Engineer: The target is a cyclase from Ignavibacteria: MAHILIHHKLEDYKKWKPAFDAHQSERAANGSMGGKIFRNADDPNDLFVLLEINSIENAKKFVSSDSTREAMKNAGVIGMPEIYFVDEIAETAK

The starting antibody Fv, numbered sequentially along each chain, is: VH: QVQLQQSGPELVRPGVSVKISCKGSGYTFTGYNIHWVKQSHAESLEWIGVIRTRIRVANYNQKFKDKATMTVDISSSTAYLELARLTSEDSAIYYCARSRKTELYFDYWGQGTLVTVSS VL: DIVMTQTPKFLLVSAGDKVTITCKASQSILNLATWYQQKPGQSPKLLIYYASKRFTGVPDRFTGSGYGTDFTFTISTVQAEDLAVYFCQQGREMPVTFGGGTKVEIK

Structure prediction before any mutation:
Amino acid sequence: MAHILIHHKLEDYKKWKPAFDAHQSERAANGSMGGKIFRNADDPNDLFVLLEINSIENAKKFVSSDSTREAMKNAGVIGMPEIYFVDEIAETAK
Amino acid sequence: QVQLQQSGPELVRPGVSVKISCKGSGYTFTGYNIHWVKQSHAESLEWIGVIRTRIRVANYNQKFKDKATMTVDISSSTAYLELARLTSEDSAIYYCARSRKTELYFDYWGQGTLVTVSS
Amino acid sequence: DIVMTQTPKFLLVSAGDKVTITCKASQSILNLATWYQQKPGQSPKLLIYYASKRFTGVPDRFTGSGYGTDFTFTISTVQAEDLAVYFCQQGREMPVTFGGGTKVEIK
């Protein structure tokens, strides 16, 4: 199953999270099936977001769109996101 | 050592296209993003856009959306800027520059490529 | 787009003088100001990032400061080799935007 891994820095997580949650229907319309949010243990404003996606092609269009760039800016994302498209290939035992 | 080596000067007529290359060496090419910057004169720098080299996805300055196309060839560690339907306003020095993953500042720049559009 | 207003446009100074250049952003860019040096016939070179951090190999005479909208770049004791155009740049958001440049000449 295809995934998008997003690494970006924030000015303030408390600003970002409500904006991210409010953007949920836009993500779903562009193929997001949900996922997990991870935080750098040493920096609370340095996030990794892993989302399952139904189309790499549509996800590429979504992340490069002007509307997505504006939404990330307004949510307090600083600089630019680093983005990976990855496939889950295995699950490991503990 | 990090180097961005650009293709040589271009002298072209109005209406044609030009494609400029930027070859990265001395570092892992897909570990950094490539930006393109236009310098029309000594005191005028304009950001054209960025291409994420790993996934080959670009974001453009709106001013250049209909003028510029950025691409990469990962196997040769080379980024390209194509400029379409050139006019005299496109005469400039064009630079490639790299940035770290999430950053929008440029630690290394290419030497520049002079494009001259003659009438 | 964030506008970076850089002043002055031109400085004529003597070797040993202090040079001060300012940039004002049209909206807050936090500490995401960058300064470049472009010597005649050369490409820009990174001097300062994150408002005040010197890039590797940059001499101590080059300093930067600021937060929000007001940023200052200083050469404490200018040398003949510092003849260049200096640019500020914001890295808070795309599109990346530059100041109009400051030409520094040594008399």
């Amino acid at each position: 199953m295809a995934h998008i891994l997003i690494h970006h820095k924030l000015e303030d997580y408390k600003k970002w999270k409500p904006a991210f949650d409010a953007h949920q229907s836009e993500r779903a319309a562009n193929g997001s099936m949900g996922g997990k949010i991870f935080r750098n243990a040493d920096d609370p404003n340095d996030l990794f977001v892993l989302l399952e996606i139904n189309s790499i092609e549509n996800a590429k269009k979504f992340v490069s769109s002007d509307s997505t760039r504006e939404a990330m800016k307004n949510a307090g994302v600083i600089g630019m996101p680093e983005i990976y498209f990855v496939d889950e290939i295995a699950e490991t035992a503990k | 050592q990090v180097q961005l080596q650009q293709s040589g000067p271009e002298l072209v007529r109005p209406g044609v296209s030009v494609k400029i290359s930027c070859k990265g060496s001395g570092y892992t090419f897909t570990g950094y993003n490539i930006h393109w910057v236009k310098q029309s004169h000594a005191e005028s720098l304009e950001w054209i856009g960025v291409i994420r080299t790993r996934i080959r996805v670009a974001n453009y300055n709106q001013k250049f959306k209909d003028k510029a196309t950025m691409t990469v060839d990962i196997s040769s560690s080379t980024a390209y800027l194509e400029l379409a339907r050139l006019t005299s306003e496109d005469s400039a020095i064009y630079y490639c520059a790299r940035s770290r993953k999430t950053e929008l500042y440029f630690d290394y720049w290419g030497q520049g490529t002079l494009v001259t559009v003659s009438s | 787009d964030i506008v970076m207003t850089q002043t002055p446009k031109f400085l004529l100074v003597s070797a040993g003088d202090k040079v001060t250049i300012t940039c004002k952003a049209s909206q807050s860019i936090l500490n995401l100001a960058t300064w470049y040096q472009q010597k005649p016939g050369q490409s820009p070179k990174l001097l300062i990032y994150y408002a005040s951090k010197r890039f590797t190999g940059v001499p101590d005479r080059f300093t930067g400061s600021g937060y929000g909208t007001d940023f200052t770049f200083t050469i404490s004791t200018v040398q003949a080799e510092d003849l260049a155009v200096y640019f500020c740049q914001q890295g808070r958001e795309m599109p990346v935007t530059f100041g109009g440049g400051t030409k520094v000449e040594i008399k």

Analyst: All the structures and binding outcomes here are computed rather than measured.

Engineer: If heavy-chain Val57 to Phe were made, would the binder lose grip?

Analyst: No, its predicted grip stays about the same. This CDR-H2 valine rests against target Lys60, and the larger ring also reaches Val63 and Ser64. The extra contact brings no clear gain, so valine stays.

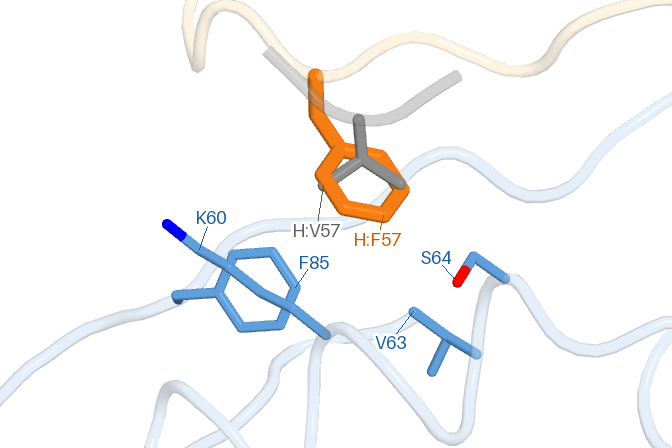
Heavy-chain Val57 to Phe, with the old side chain gray, the new one orange, and target Lys60, Val63, Ser64 and Phe85 blue. Dashes in these pictures mark polar contacts in a single prediction; the text goes by what most predictions agree on, which may be fewer bonds.

Engineer: Suppose heavy-chain Asn59 to Val and Leu104 to Ala were introduced together. What would happen?

Analyst: Predicted binding weakens sharply, and both are dropped. Asn59 in CDR-H2 hydrogen-bonds to the backbone of target Ser64, while Leu104 in CDR-H3 covers target Gly79 and Met80. The variant has no reliable placement on the target. Losing either the polar group or the hydrophobic bulk could be responsible.

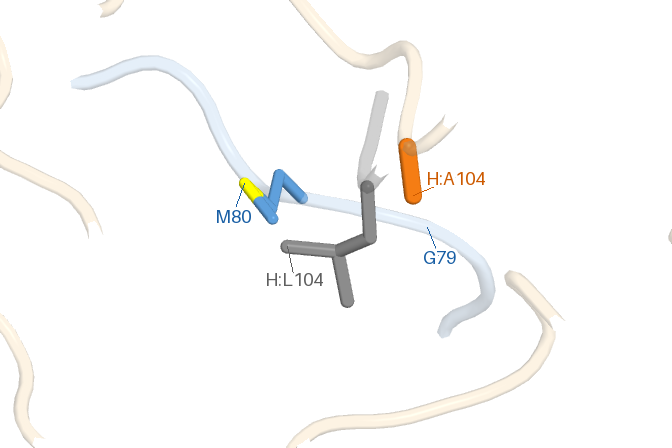
Heavy-chain Leu104 to Ala, with target Gly79 and Met80.

Engineer: Does light-chain Arg92 to Thr retain less affinity than the best design so far?

Analyst: Yes, it is predicted to retain less. This CDR-L3 arginine forms a salt bridge with target Glu11, lies against Ile78, and hydrogen-bonds to the backbones of Val77 and Gly79. Threonine keeps only the backbone-to-backbone bond with Gly79, probably because it is short and uncharged. Arginine stays.

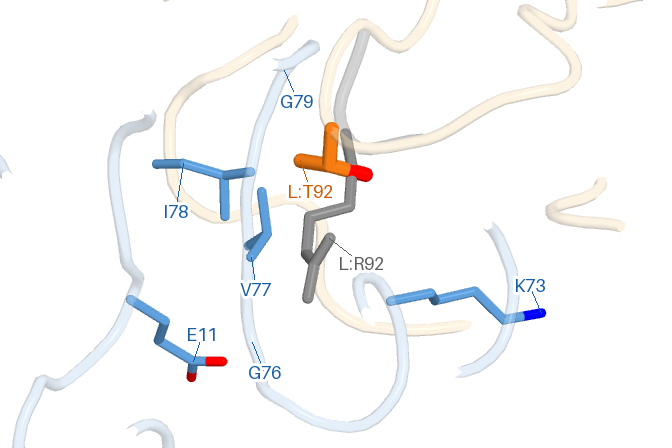
Light-chain Arg92 to Thr, with target residues including Glu11, Val77, Ile78 and Gly79.

Engineer: Would heavy-chain Leu104 to His, together with light-chain Leu30 to His, loosen the grip?

Analyst: Yes, the predicted grip loosens greatly, so both leucines stay. Heavy-chain Leu104 covers target Gly79 and Met80, and light-chain Leu30 in CDR-L1 just grazes target Glu11 and Ile78. With the histidines, the binding arrangement is uncertain. A polar ring may suit these hydrophobic neighbors poorly, but neither mutation can be singled out.

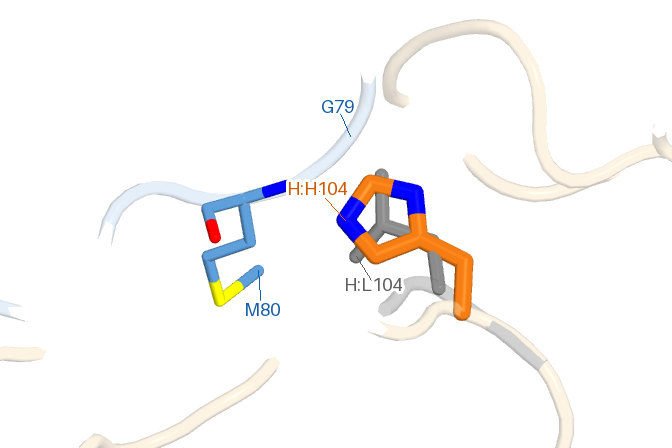
Heavy-chain Leu104 to His, with target Gly79 and Met80.

Engineer: What would heavy-chain Thr102 to Arg do to binding?

Analyst: It would likely improve it, and this becomes the best design so far. The CDR-H3 threonine touches target His7 and pairs backbone to backbone with Met80. Arginine keeps both, reaches target Glu82 and forms a salt bridge with Asp46. A long, positive side chain plausibly suits these acidic neighbors, though that need not make it essential.

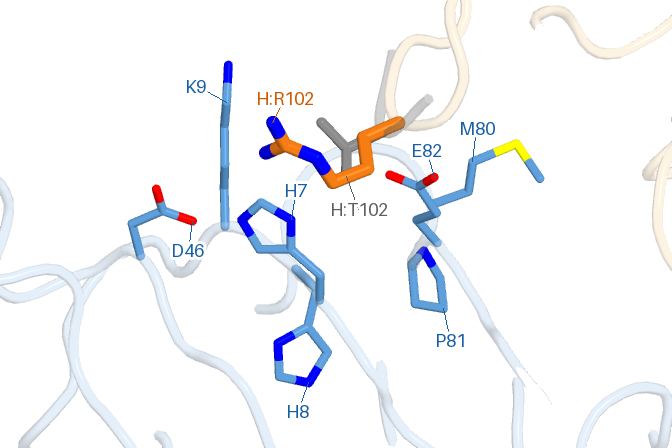
Heavy-chain Thr102 to Arg, with target residues including His7, Asp46, Met80 and Glu82.

Engineer: Does light-chain Leu30 to Trp hold less affinity than that design?

Analyst: Yes, its predicted affinity is lower, so it is dropped. Leucine now sits against target Glu11 and Ile78, and tryptophan touches the same pair. The contacts don't explain the loss.

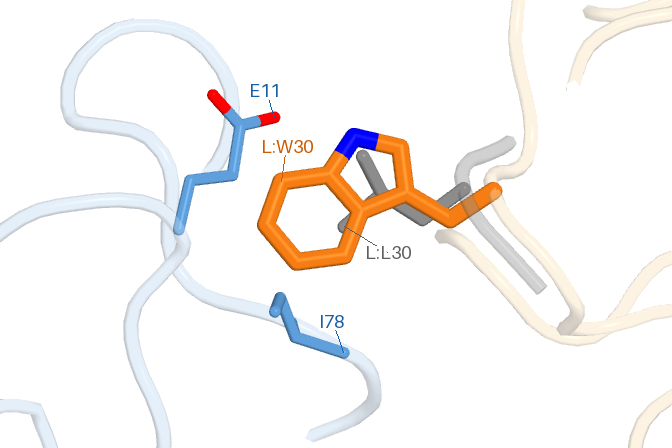
Light-chain Leu30 to Trp, with target Glu11 and Ile78.

Engineer: If heavy-chain Ile55 to Trp were made, would the grip loosen?

Analyst: No, the modelled grip is much the same. This CDR-H2 isoleucine lies against target Ile83 and Phe85. Tryptophan lies against Tyr84 and Phe85, with hydrogen bonds to Lys60 and the Ile83 backbone, while heavy-chain Arg54 loses contact with target Tyr84. The rearrangement seems to be an even trade, and isoleucine stays.

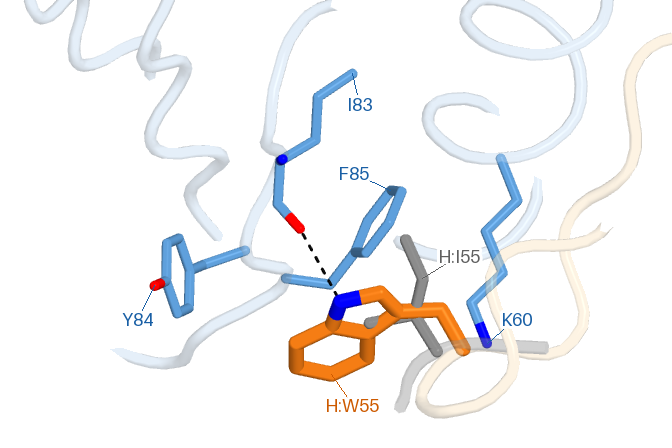
Heavy-chain Ile55 to Trp, with target Lys60, Ile83, Tyr84 and Phe85.

Engineer: Suppose heavy-chain Lys101 to Pro were introduced. What then?

Analyst: Binding is expected to improve, and the proline is carried forward. Both side chains touch target Glu82. Heavy-chain Arg102 switches its salt bridge from target Asp46 to Glu82, and heavy-chain Arg54 gains a hydrogen bond to the target's Ile83 backbone. Heavy-chain Glu103 and light-chain Tyr50, however, lose their bonds to target Lys9. Proline restricts backbone motion, so it may hold CDR-H3 in a favorable shape.

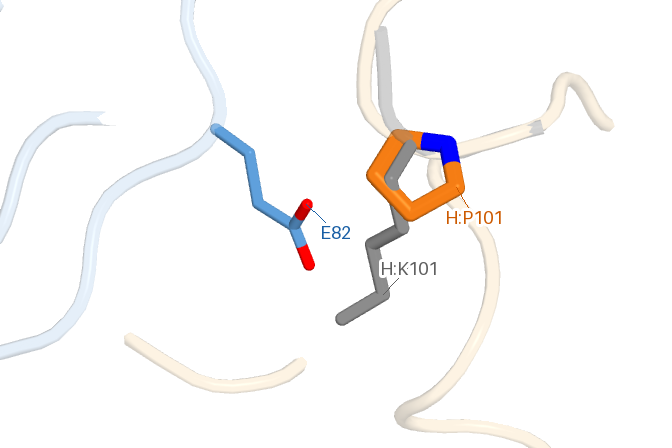
Heavy-chain Lys101 to Pro, with target Glu82.

Engineer: Does heavy-chain Leu104 to Gln retain less affinity than the best design so far?

Analyst: Yes, far less by prediction, so leucine stays. Glutamine still covers target Gly79 and Met80, but it puts a polar amide against a nonpolar patch. Heavy-chain Arg102 also loses its bonds to target His7 and Glu82, returning to Asp46. This single mutation suggests that the position needs a sizable hydrophobic side chain, which fits the alanine and histidine variants too.

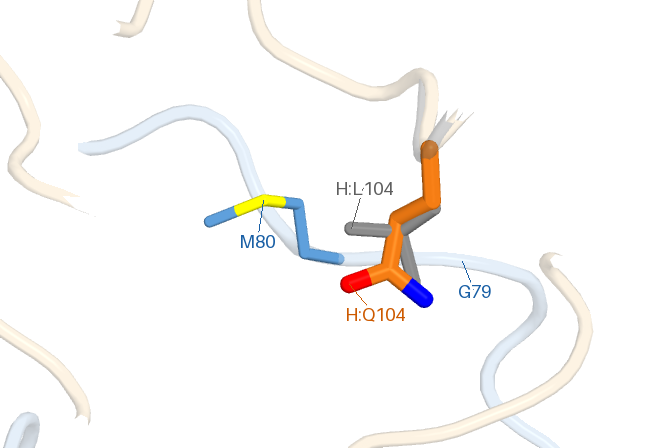
Heavy-chain Leu104 to Gln, with target Gly79 and Met80.

Engineer: Would heavy-chain Arg100 to Gln cost the binder any grip?

Analyst: No, the computed grip hardly changes. Neither side chain makes lasting contact with the target from this CDR-H3 position. Heavy-chain Arg102 loses its hydrogen bond to target His7, apparently at little cost. The mutation is not kept.

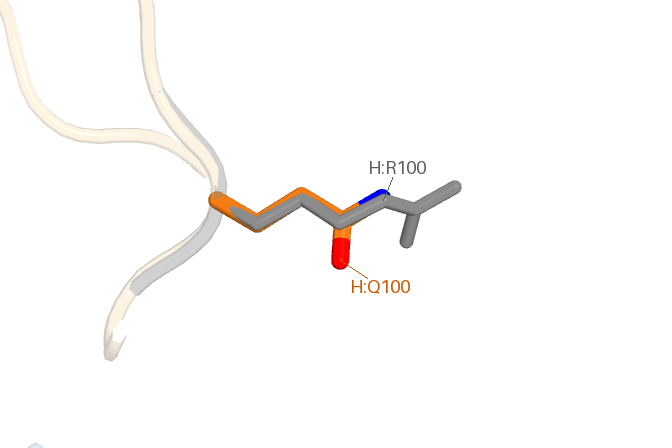
Heavy-chain Arg100 to Gln, with no target residue close enough to be drawn.

Engineer: What would happen with light-chain Met94 to Gln?

Analyst: Probably little change in binding. This CDR-L3 methionine leans on Arg69 in a target helix, and the similarly sized glutamine does too. The spot seems to tolerate a polar side chain, but methionine stays.

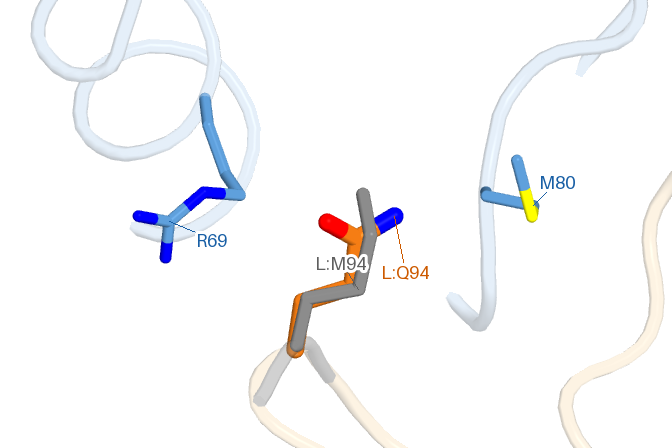
Light-chain Met94 to Gln, with target Arg69 and Met80.

Engineer: And does light-chain Met94 to Glu retain less affinity?

Analyst: No, it is predicted to retain about the same. Glutamate turns the contact with target Arg69 into a salt bridge, and its backbone hydrogen-bonds to Lys73. Meanwhile, heavy-chain Val57 and Asn59 lose their contacts with target Ser64, which may offset the gain. Methionine stays again.

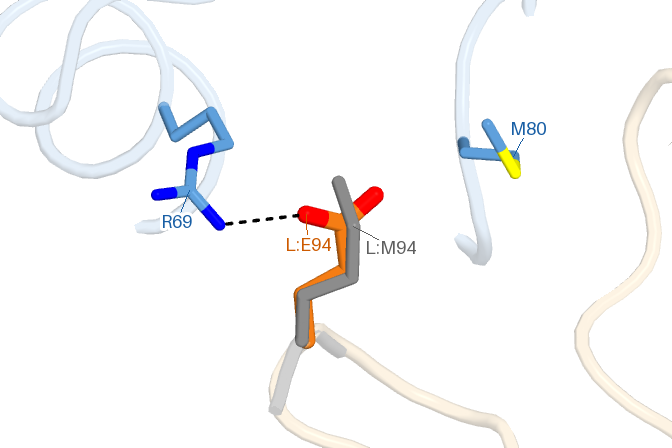
Light-chain Met94 to Glu, with target Arg69 and Met80.

Engineer: If light-chain Arg92 to Phe were made, would the binder lose grip?

Analyst: Yes, its predicted grip loosens, so arginine stays. The ring still touches target Glu11 and Ile78, and the backbone bond to Gly79 survives. But the Glu11 salt bridge and the hydrogen bond to the Val77 backbone disappear, as with threonine. Bulk alone apparently cannot replace arginine's charged, hydrogen-bonding tip.

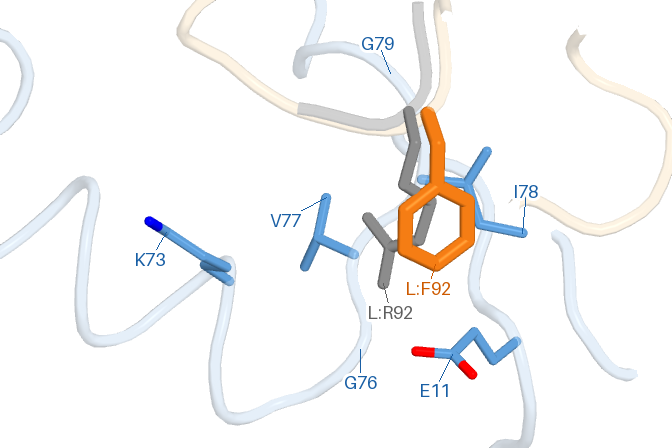
Light-chain Arg92 to Phe, with target residues including Glu11, Val77, Ile78 and Gly79.

Engineer: Suppose heavy-chain Arg52 to Met and Arg56 to Glu were introduced together. How would binding respond?

Analyst: It would likely improve, and both CDR-H2 mutations join the best design so far. Arg52 touches target Met80 and hydrogen-bonds to the Pro81 backbone. Methionine gives up that bond and nestles against Met80 and Ile83, a plausible hydrophobic match. Heavy-chain position 56 stays clear of the target either way, while the heavy-chain Tyr60 backbone gains a hydrogen bond to target Arg69. The pair also lowers the loop's positive charge, and neither mutation can take the credit alone.

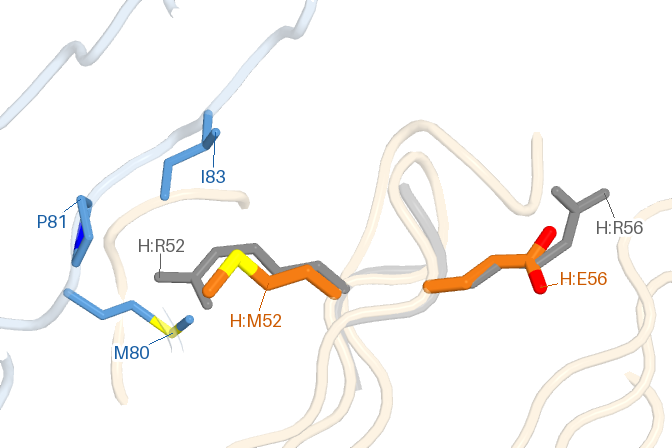
Heavy-chain Arg52 to Met and Arg56 to Glu, with target Met80, Pro81 and Ile83.

Engineer: Does heavy-chain Arg54 to Leu hold less affinity than that design?

Analyst: No, its computed affinity is similar. Leucine keeps the contact with target Tyr84 but loses the hydrogen bond to the Ile83 backbone, so that bond seems dispensable. With nothing gained, arginine stays.

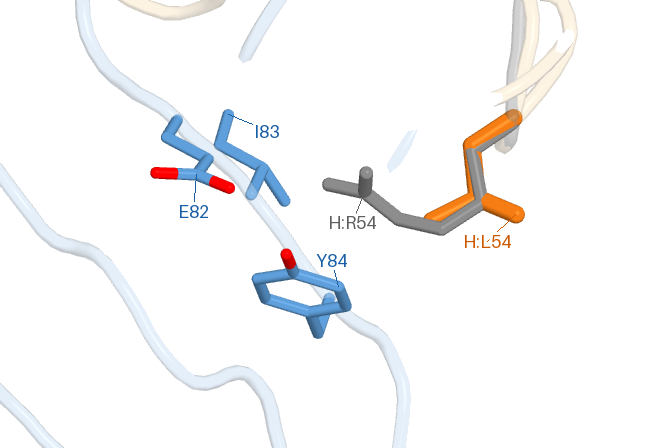
Heavy-chain Arg54 to Leu, with target Glu82, Ile83 and Tyr84.

Engineer: Would heavy-chain Asn59 to Tyr, together with heavy-chain Arg102 to Lys, loosen the grip?

Analyst: No, the predicted grip is about level, and neither is kept. Asn59 now only brushes the target, whereas tyrosine lies against target Val63, Ser64, Met72 and Met80 and hydrogen-bonds to the Val63 backbone. Lysine preserves arginine's contacts, including the salt bridge to target Glu82, except for the hydrogen bond to His7. Both mutations could be neutral, or they could cancel.

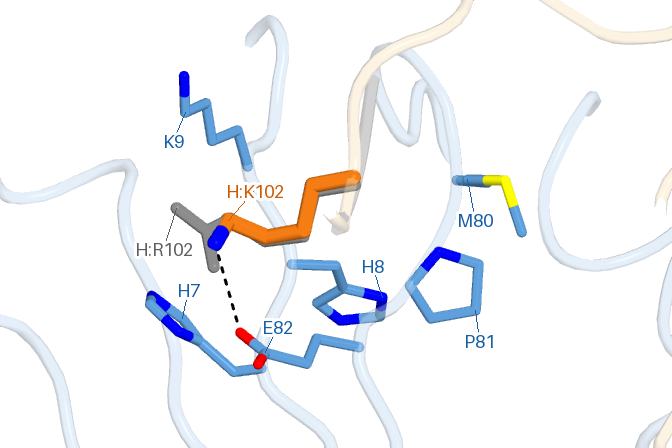
Heavy-chain Arg102 to Lys, with target residues including His7, Met80 and Glu82.

Engineer: Suppose heavy-chain Arg102 went back to Thr. What would happen?

Analyst: Probably little change in binding, so arginine stays. Threonine loses the salt bridge to target Glu82 and the hydrogen bond to His7, but still touches His7 and pairs with the Met80 backbone. Arginine's earlier advantage seems to depend on its surroundings, and the mutations adopted since may have made it redundant.

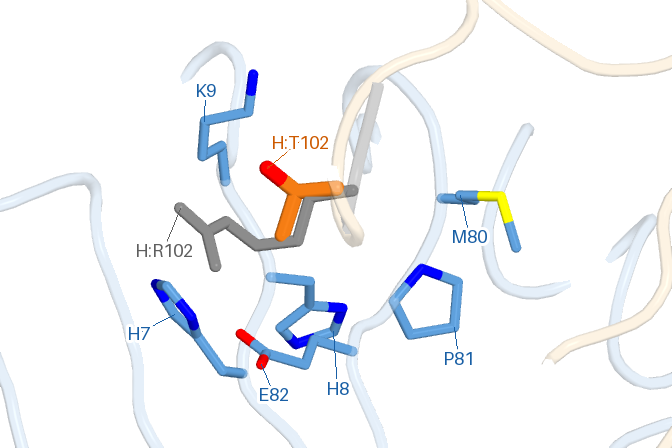
Heavy-chain Arg102 to Thr, with target residues including His7, Met80 and Glu82.

Engineer: Which design is best overall?

Analyst: The one with heavy-chain Arg52 to Met, Arg56 to Glu, Lys101 to Pro and Thr102 to Arg. It is predicted to bind far better than the start, with a confidently modelled interface. Its sequence is: VH: QVQLQQSGPELVRPGVSVKISCKGSGYTFTGYNIHWVKQSHAESLEWIGVIMTRIEVANYNQKFKDKATMTVDISSSTAYLELARLTSEDSAIYYCARSRPRELYFDYWGQGTLVTVSS VL: DIVMTQTPKFLLVSAGDKVTITCKASQSILNLATWYQQKPGQSPKLLIYYASKRFTGVPDRFTGSGYGTDFTFTISTVQAEDLAVYFCQQGREMPVTFGGGTKVEIK

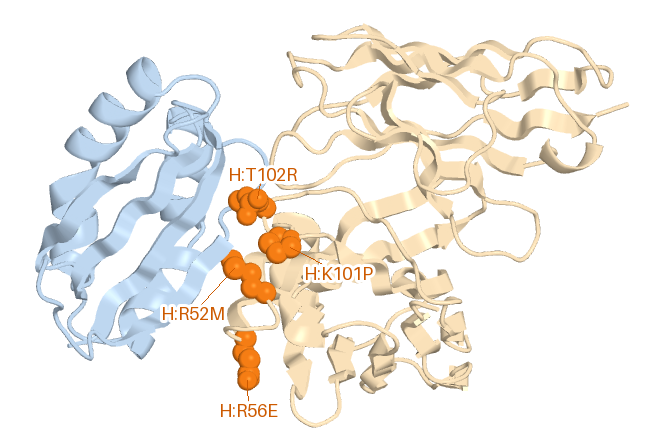
The final complex, with the target pale blue, the binder pale orange and the side chains that differ from the start as orange spheres.

Engineer: What does this target want from a binder?

Analyst: The predictions favor a hold on the target's loop and strand from Val77 to Phe85. Heavy-chain Leu104 supplies hydrophobic cover for target Gly79 and Met80. Light-chain Arg92 supplies a long, positive side chain that bonds to both target Glu11 and the Val77 backbone. Light-chain position 92 and heavy-chain position 102 also pair backbone to backbone with the target loop.

They also favor proline at heavy-chain 101, and heavy-chain Met52, against target Met80 and Ile83, in combination with heavy-chain Glu56. Once those are in place, arginine and threonine serve about equally at heavy-chain 102. Heavy-chain 54, 55, 57 and 100 and light-chain 94 tolerate the replacements tried, but extra contacts at those positions bring no clear gain.

The predictions argue against a polar side chain at heavy-chain 104, and possibly a small one, against an uncharged one at light-chain 92, and against tryptophan in place of light-chain Leu30.